# Fitting a nanobody to an acidic helix and its neighbouring strand

An aspartate sits on a short helix of a halobacterial output domain-containing protein, from an unclassified member of the Halobacteriales. A glutamate lies one turn along, and a strand runs nearby. This is the site our nanobody faces.

Target sequence: MAKGRSVGTTVVEEIAAREGVKPVELDVVLHDVIDADALETLTDATDSREESTPLEVTFPYHGYTVTVDETGAVTVEES

Starting nanobody: QVQLVESGGGLVQTGGSLRLSCAASGRTASLYEIGWFRQAPGKEREFVSSIVLRGGIEFYANSVKGRFTISRDNAKNTVYLQMNSLKAEDTAVYYCAAAEESSSYPERQSYYDYWGQGTQVTVSS

Predicted structure:
């Protein structure tokens, strides 16, 4: 279990690994494809959100379909 | 200023599929997010799924993940909910809802500004 690692960092690292590059070498940054509120929902994927229903989030990024479940687990599949 | 009309509800057997449509009309250019809620008799209305129109970010309640898929038609102001592997507990009136602004809580009813009149989905064994 990784300590101190955010969901956003996990997504970027997973995509970079599949592209065979370092995260800083990705030409599309995550903040350009999702807005601040959606990013907040994504980074608070646990029950830390007040009176919220656990959610699964799916979005396209760098030609992949990214899914983040309610525990923060990241799945990346080719679109 | 925005009207939402649901369609596609009906009677289906357990394990079956239905596709719901939400057609938006009026000042639809102002819309940020469209979602689906459902309400079974005697229960509170609950979040099912939503899509952010710019970027295509999709949110799903745990009870429907892996079975339901939300999508939109880029050429029309229509959002779809593909419902597969239907169960008896999916029986409800399904409502389309739309919001003009973003939120960190897309699952909350109070977030949405416009609502349709609902379409009945009944899943029988």
């Amino acid at each position: 279990m990784a300590k101190g690692r955010s969901v956003g960092t996990t997504v970027v690292e997973e995509i970079a690994a599949r592209e065979g590059v370092k995260p800083v070498e990705l030409d599309v940054v995550l903040h350009d494809v999702i807005d601040a509120d959606a990013l907040e929902t994504l980074t608070d994927a646990t029950d830390s959100r007040e009176e919220s229903t656990p959610l699964e989030v799916t979005f396209p990024y760098h030609g992949y379909t990214v899914t983040v479940d309610e525990t923060g687990a990241v799945t990346v599949e080719e679109s | 200023q925005v009207q939402l009309v649901e369609s596609g509800g009906g009677l289906v057997q357990t394990g079956g599929s239905l596709r719901l449509s939400c057609a938006a009309s009026g000042r639809t250019a102002s819309l940020y997010e469209i979602g689906w809620f459902r309400q079974a008799p005697g229960k509170e209305r609950e979040f099912v799924s939503s899509i952010v129109l710019r970027g295509g970010i999709e949110f799903y309640a745990n009870s429907v993940k892996g079975r339901f898929t939300i999508s939109r038609d880029n050429a029309k102001n229509t959002v779809y909910l593909q419902m597969n592997s239907l169960k008896a507990e999916d029986t409800a009136v399904y409502y389309c809802a739309a919001a003009e602004e973003s939120s960190s809580y897309p699952e909350r009813q109070s977030y949405y500004d416009y609502w349709g009149q609902g379409t009945q989905v009944t899943v029988s064994s």

Nothing here is measured: the structures are computed, and each substitution's effect is inferred from the modelled interface. Numbering is sequential along each chain, rather than following an antibody scheme.

At the start, the binder's Ser102 and Ser104, in CDR3, hydrogen-bond to that aspartate, target Asp37. Binder residues 58 and 60 pair backbone to backbone with the target strand at Thr58 and Glu56. Both chains have a Phe59, and the binder's rests against target Ala38, Thr41 and Val57. Each candidate is compared with its parent, the best design so far.

## The helix and the strand edge

The I57N+S102G+S103L candidate is predicted to bind far less avidly than the parent, and no reliable complex emerges. In the parent, the binder's Ile57 in CDR2 covers target Ile34 and Phe59, a greasy patch that would poorly suit asparagine. Glycine also removes the hydroxyl that binds target Asp37, so either loss could matter.

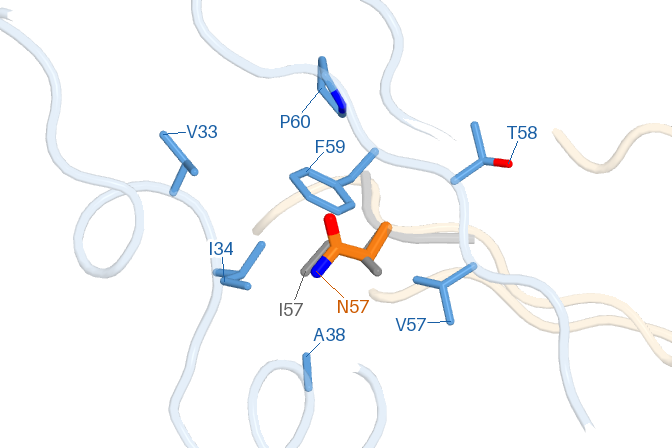
I57N laid onto the parent's pose near target Ile34 and Phe59, with the old side chain gray, the new one orange and target residues blue. In every panel, a dashed line is a polar contact in that particular model; the text follows the consensus of the predictions, so the two can differ.

With S102A+S104R+R108P, expected affinity is severely compromised, and the binder finds no convincing position. Both serine hydroxyls that engage target Asp37 disappear. Arginine's charge looks suitable for an acidic helix, but it arrives with a proline that may reshape CDR3.

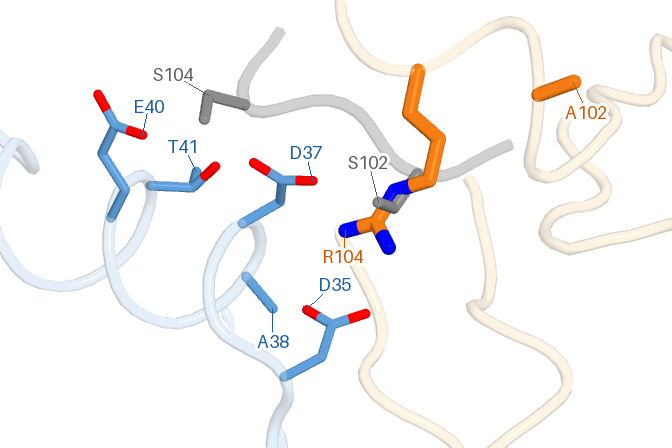
S104R and S102A laid onto the parent's pose beside target Asp37, Glu40 and Thr41.

V52I+E58M has the predicted binding advantage over the parent. The binder's Met58 keeps the backbone hydrogen bond to target Thr58 and adds side-chain packing against it, while Ile52 just reaches target Ala38. Laying a flexible, nonpolar chain across the strand plausibly helps, though neither substitution is tried alone. This becomes the parent.

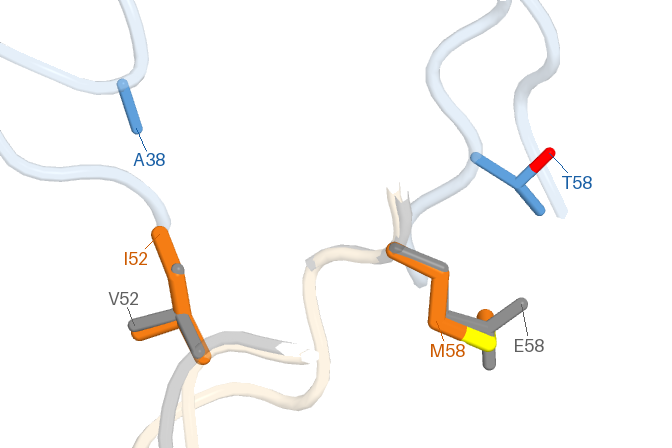
E58M and V52I with target Thr58 and Ala38.

After G56A+F59Q+S102P, the binder is expected to hold on far more loosely than the parent, with no dependable pose. Glutamine replaces the binder's aromatic ring against target Thr41 and Val57, and proline cannot offer serine's hydrogen bond to target Asp37. Two separate contacts are disturbed at once.

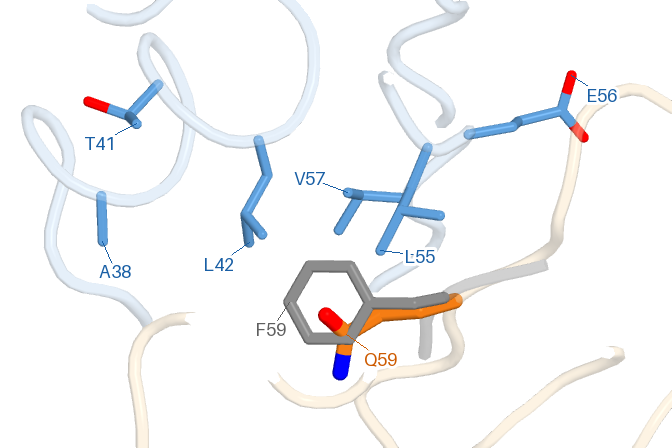
F59Q near target Ala38, Thr41 and Val57.

## The target loop and the helix rim

I52W+R108H is predicted to bind less avidly than the parent. Despite its size, the binder's Trp52 makes no lasting contact. Arg108 had hydrogen-bonded to the backbone of target Glu50, whereas the shorter histidine only grazes target Glu51 and Ser52. The bond from binder Ser102 to target Asp37 also goes, as does binder Phe59's packing on target Thr41, suggesting a wider shift.

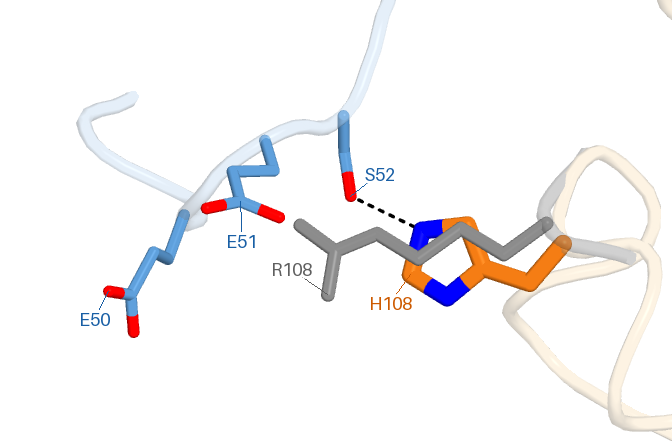
R108H beside target Glu50, Glu51 and Ser52.

Predicted affinity drops with G55S+I57V+S102N+Y105E. Much looks fine locally: the binder's Ser55 gains a hydrogen bond to target Asp35, Val57 still covers the greasy patch, and Asn102 still binds target Asp37. However, Glu105 gives up tyrosine's packing on target Arg49, and Ser104 loses its bond to target Glu40. Extra negative charge may be unwelcome on this acidic surface.

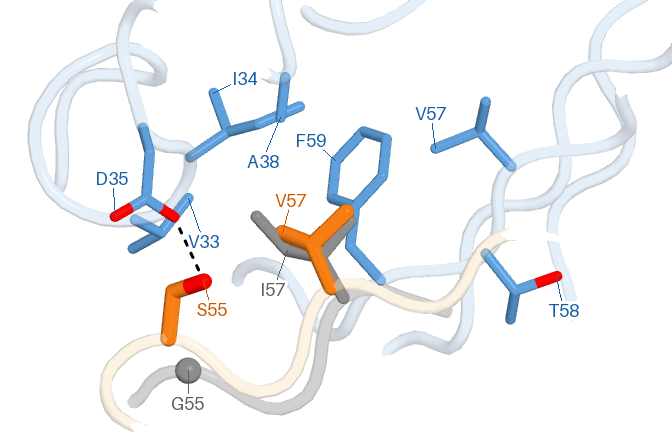
I57V and G55S near target Ile34, Asp35 and Phe59.

Set S103T+E107R against the parent, and the computed advantage goes heavily to the parent. The candidate has no trustworthy pose. In the parent, binder Glu107 forms a salt bridge with target Arg49, bonds to the backbone of Thr53 and packs on Thr53 and Leu55. Reversing its charge would put two arginines together, a likelier problem than the change at lightly engaged Ser103.

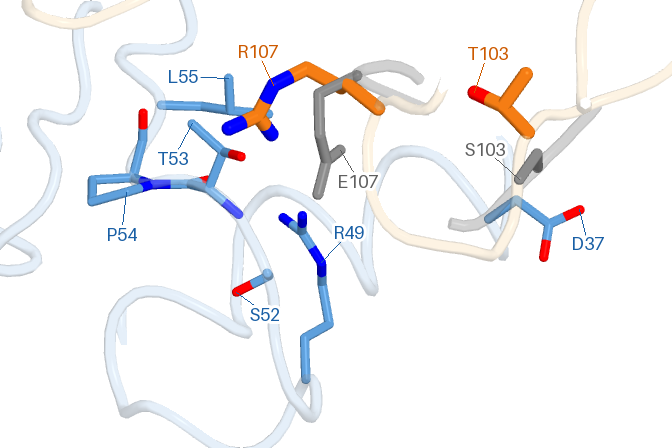
E107R and S103T laid onto the parent's pose near target Asp37, Arg49 and Thr53.

S102R+E107P leaves the binder with a looser predicted grip than the parent's. Its Arg102 makes no stable contact where serine bound target Asp37, so opposite charge alone does not ensure pairing. Pro107 loses the salt bridge and backbone bond, and merely brushes target Leu55.

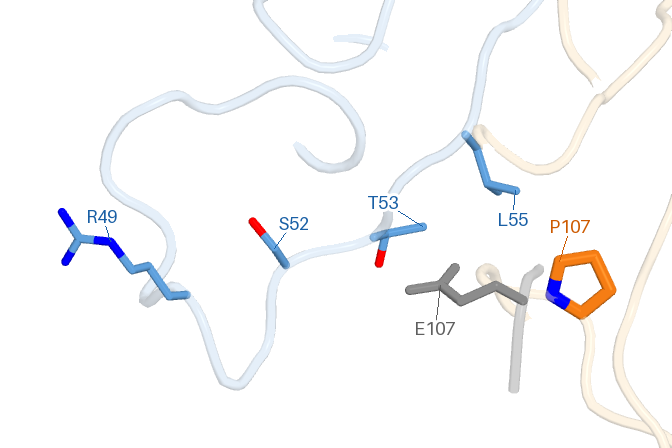
E107P with target Arg49, Thr53 and Leu55.

## The paired strands

The M58L+E107D candidate is predicted to bind much less avidly than the parent, and no credible complex forms. Both substitutions look conservative. Branched leucine may fit target Thr58 less well than methionine, and aspartate has less reach toward target Arg49, but this pair cannot tell us which matters.

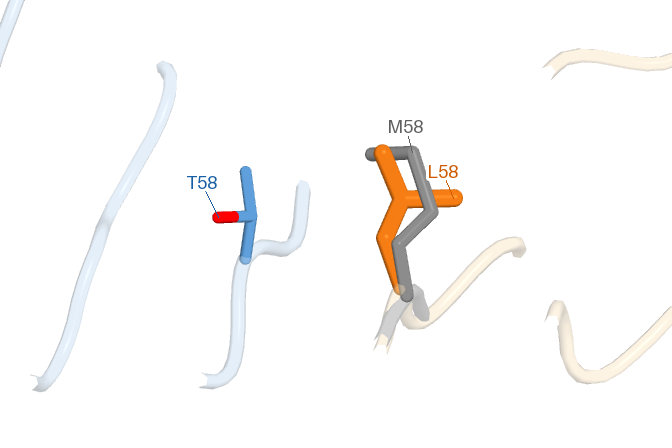
M58L laid onto the parent's pose at target Thr58.

Expected affinity falls steeply with A29S+M58E+E101R, and the model cannot place the binder with confidence. Binder positions 29 and 101 had no regular target contact, while Met58 packed on target Thr58. Losing that packing may contribute, but the starting design docks with Glu58, so the contacts do not explain the size of the fall.

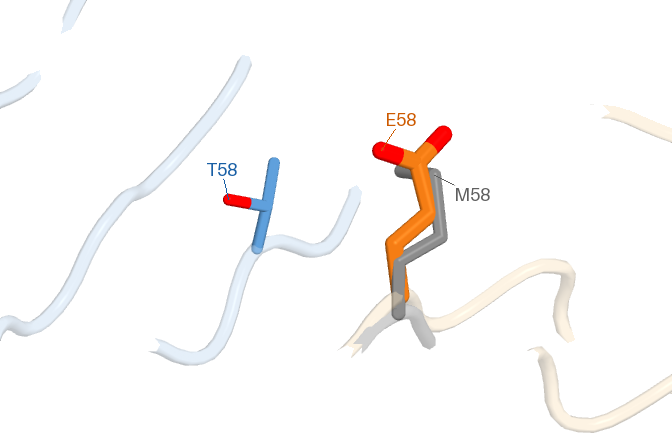
M58E laid onto the parent's pose at target Thr58.

## Around the two aspartates

For G55E+G56I+S102Y+S103T, the binding prediction favors the parent. The binder's Glu55 brings a like charge close to target Asp35, and Tyr32 in CDR1 loses its hydrogen bond to that residue. Tyr102 leans on target Asp37 without bonding to it, and Ser104 lets go of target Glu40. Repulsion and extra bulk probably both disturb the polar network.

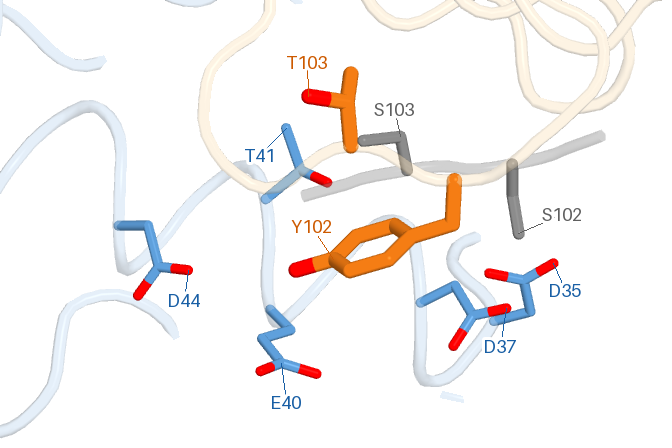
S102Y and S103T near target Asp37, Glu40 and Thr41.

After Y32I+G56F+S102R+S104T, the modelled hold is weaker than the parent's. The binder gains packing from Phe56 on target Pro60 and a salt bridge from Arg102 to target Asp35. Yet it gives up Tyr32's hydrogen bond to Asp35, and the bonds from positions 102 and 104 to target Asp37 and Glu40. The new contacts apparently cannot replace that network.

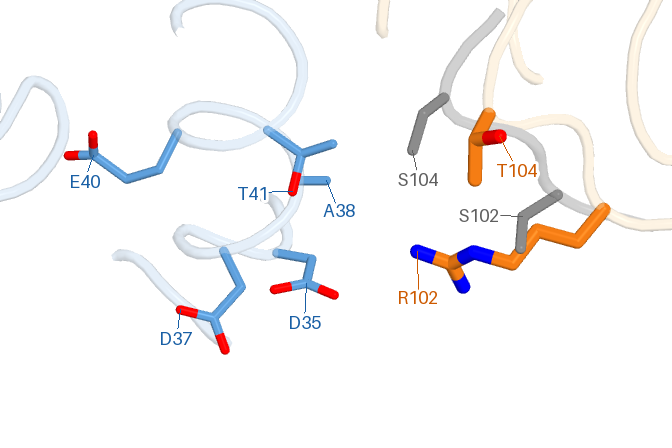
S104T and S102R beside target Asp35, Asp37 and Glu40.

## The hydrophobic patch and its surroundings

E33S+I57V+E101R is predicted to bind more avidly than the parent. The binder's smaller Val57 still contacts target Ile34 and Phe59, and Tyr32 adds packing on target Asp35. Neither position 33 nor 101 engages the target directly. Removing two acids and adding a base may improve long-range attraction to an acidic protein. Since I57V and E101R each appeared in a losing candidate, context evidently matters. All three carry forward.

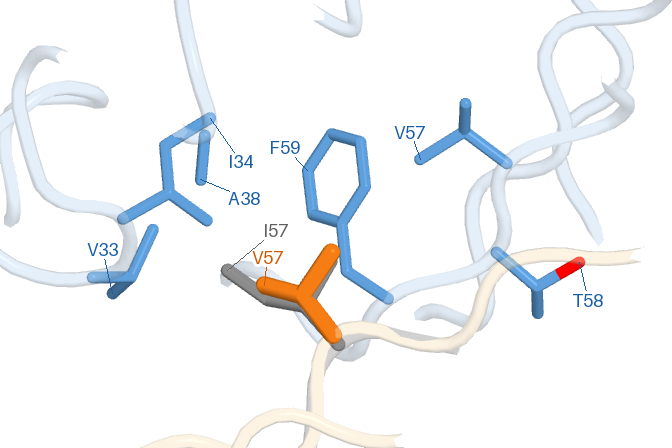
I57V against target Ile34 and Phe59.

Computed affinity is badly compromised by V57I+F59S+S104L, which yields no reliable pose. Isoleucine has already worked at binder position 57, so suspicion falls on the other two. Serine is too small to replace the ring against target Thr41 and Val57, and leucine's side chain cannot hydrogen-bond to target Asp37 or Glu40.

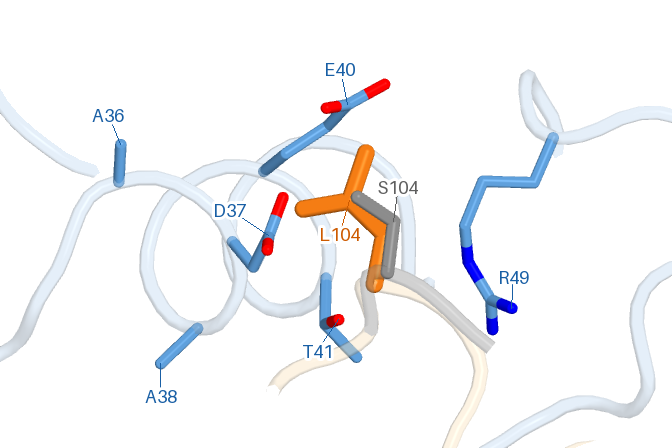
S104L laid onto the parent's pose near target Asp37 and Glu40.

I52V+G56S+F59P trails the parent by a wide margin in predicted binding, with no convincing placement. Binder residues 52 and 56 made only glancing contacts. Proline removes the ring that packs on target Thr41 and Val57, and may also distort the backbone between the two binder residues that pair with the target strand.

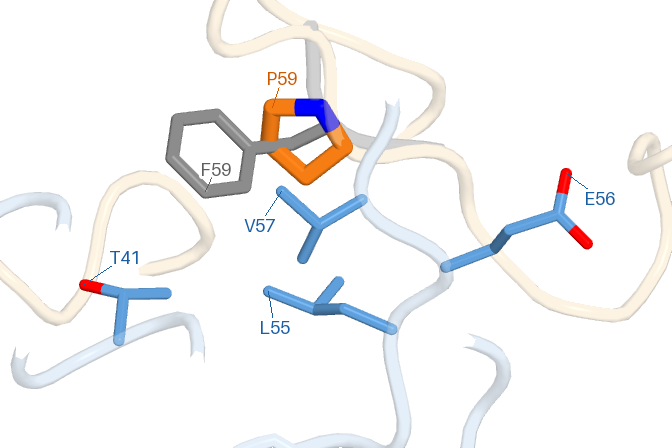
F59P laid onto the parent's pose near target Thr41, Glu56 and Val57.

## Where CDR3 meets helix and loop

With S102D+Y105R, the binder is expected to hold on less tightly than the parent. Its Arg105 trades tyrosine's packing on target Arg49 for a salt bridge with Glu50 and a bond to the backbone of Glu51. Meanwhile Asp102 loses contact with target Asp37, plausibly through repulsion. The binder's Ser104 also drops its bond to Asp37, and Glu107 its salt bridge with Arg49.

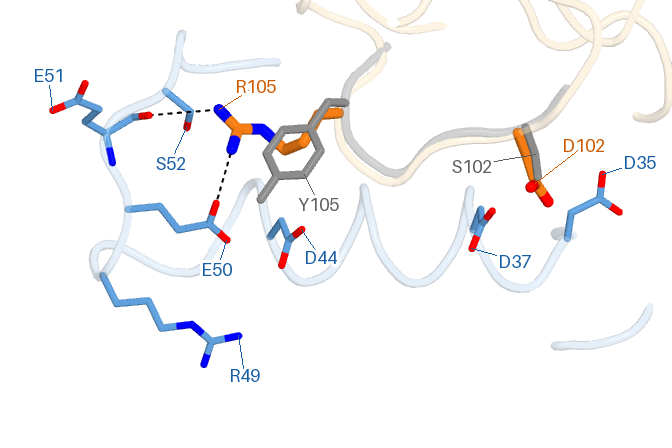
Y105R and S102D near target Asp37, Arg49 and Glu50.

A29S+S104K+E107D+Y111S is predicted to bind more avidly than the parent. The binder's Lys104 replaces serine's side-chain hydrogen bonds with a salt bridge to target Glu40, packs along Asp37 and Glu40, and keeps the backbone bond to Thr41. Asp107 gives up target Arg49 but still bonds to and packs on Thr53, showing that the Arg49 bridge is dispensable here. Binder positions 29 and 111 stay clear of the target. Lysine is the most plausible contributor, though it is not isolated. This becomes the parent.

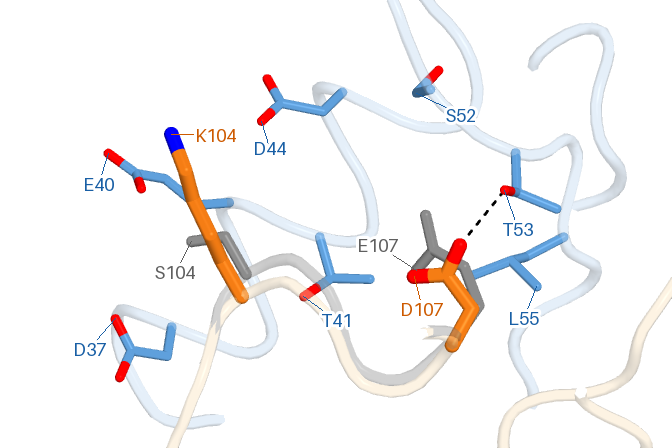
S104K and E107D with target Asp37, Glu40 and Thr53.

For V57L+F59W+S103A, predicted affinity is far below the parent's. The binder's Leu57 reaches target Ile34 and Val57 as well as Phe59. Trp59 loses target Ala38 but adds Leu42 and Leu55, while Ala103 remains peripheral. These broader contacts do not explain the drop, although larger side chains may strain the fit.

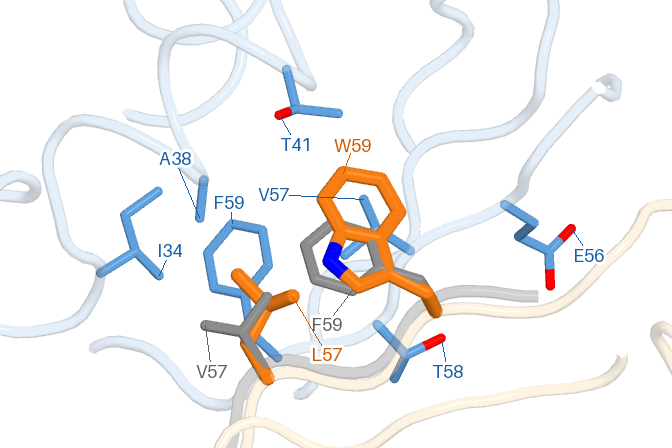
F59W and V57L among target Ile34, Thr41, Val57 and Phe59.

## The whole interface

The best design overall combines V52I+E58M, E33S+I57V+E101R and A29S+S104K+E107D+Y111S. It has a confidently modelled interface and is predicted to bind far better than the starting nanobody.

Final nanobody: QVQLVESGGGLVQTGGSLRLSCAASGRTSSLYSIGWFRQAPGKEREFVSSIILRGGVMFYANSVKGRFTISRDNAKNTVYLQMNSLKAEDTAVYYCAAAERSSKYPDRQSSYDYWGQGTQVTVSS

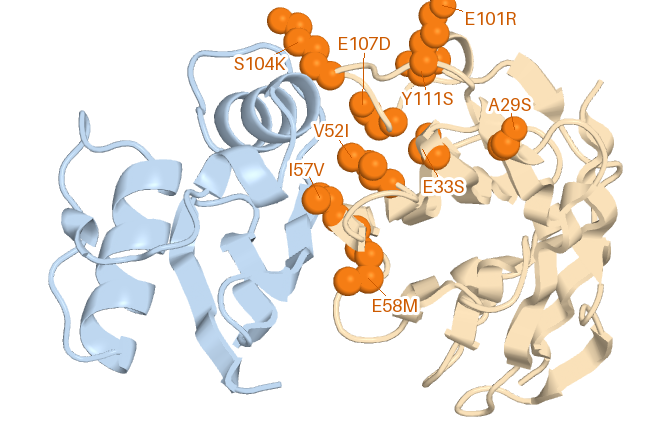
The final complex, with the target pale blue, the binder pale orange and side chains that differ from the start as orange spheres.

Along the target strand, the predictions favor backbone pairing through binder Met58 and Tyr60, with methionine lying over target Thr58. They favor a compact hydrophobic residue such as valine at binder position 57, and phenylalanine at 59, against target Ala38, Thr41 and Val57. The binder's framework extends this surface, with Phe47 on target Leu55 and Lys65 forming a salt bridge with target Glu70.

At the acidic helix and its adjoining loop, they favor binder Tyr32 for target Asp35, a small hydroxyl at 102 for Asp37, and lysine at 104 for Glu40. Binder position 107 suits an acidic side chain that can hydrogen-bond to target Thr53, and shedding acids at 33 and 101 may help from a distance.

The predictions discourage acids facing target Asp35 or Asp37, arginine at binder position 107, and replacing the binder's Gly56, Phe59 or Ser102. Every candidate that changes one of those three fares worse, though always with other substitutions alongside.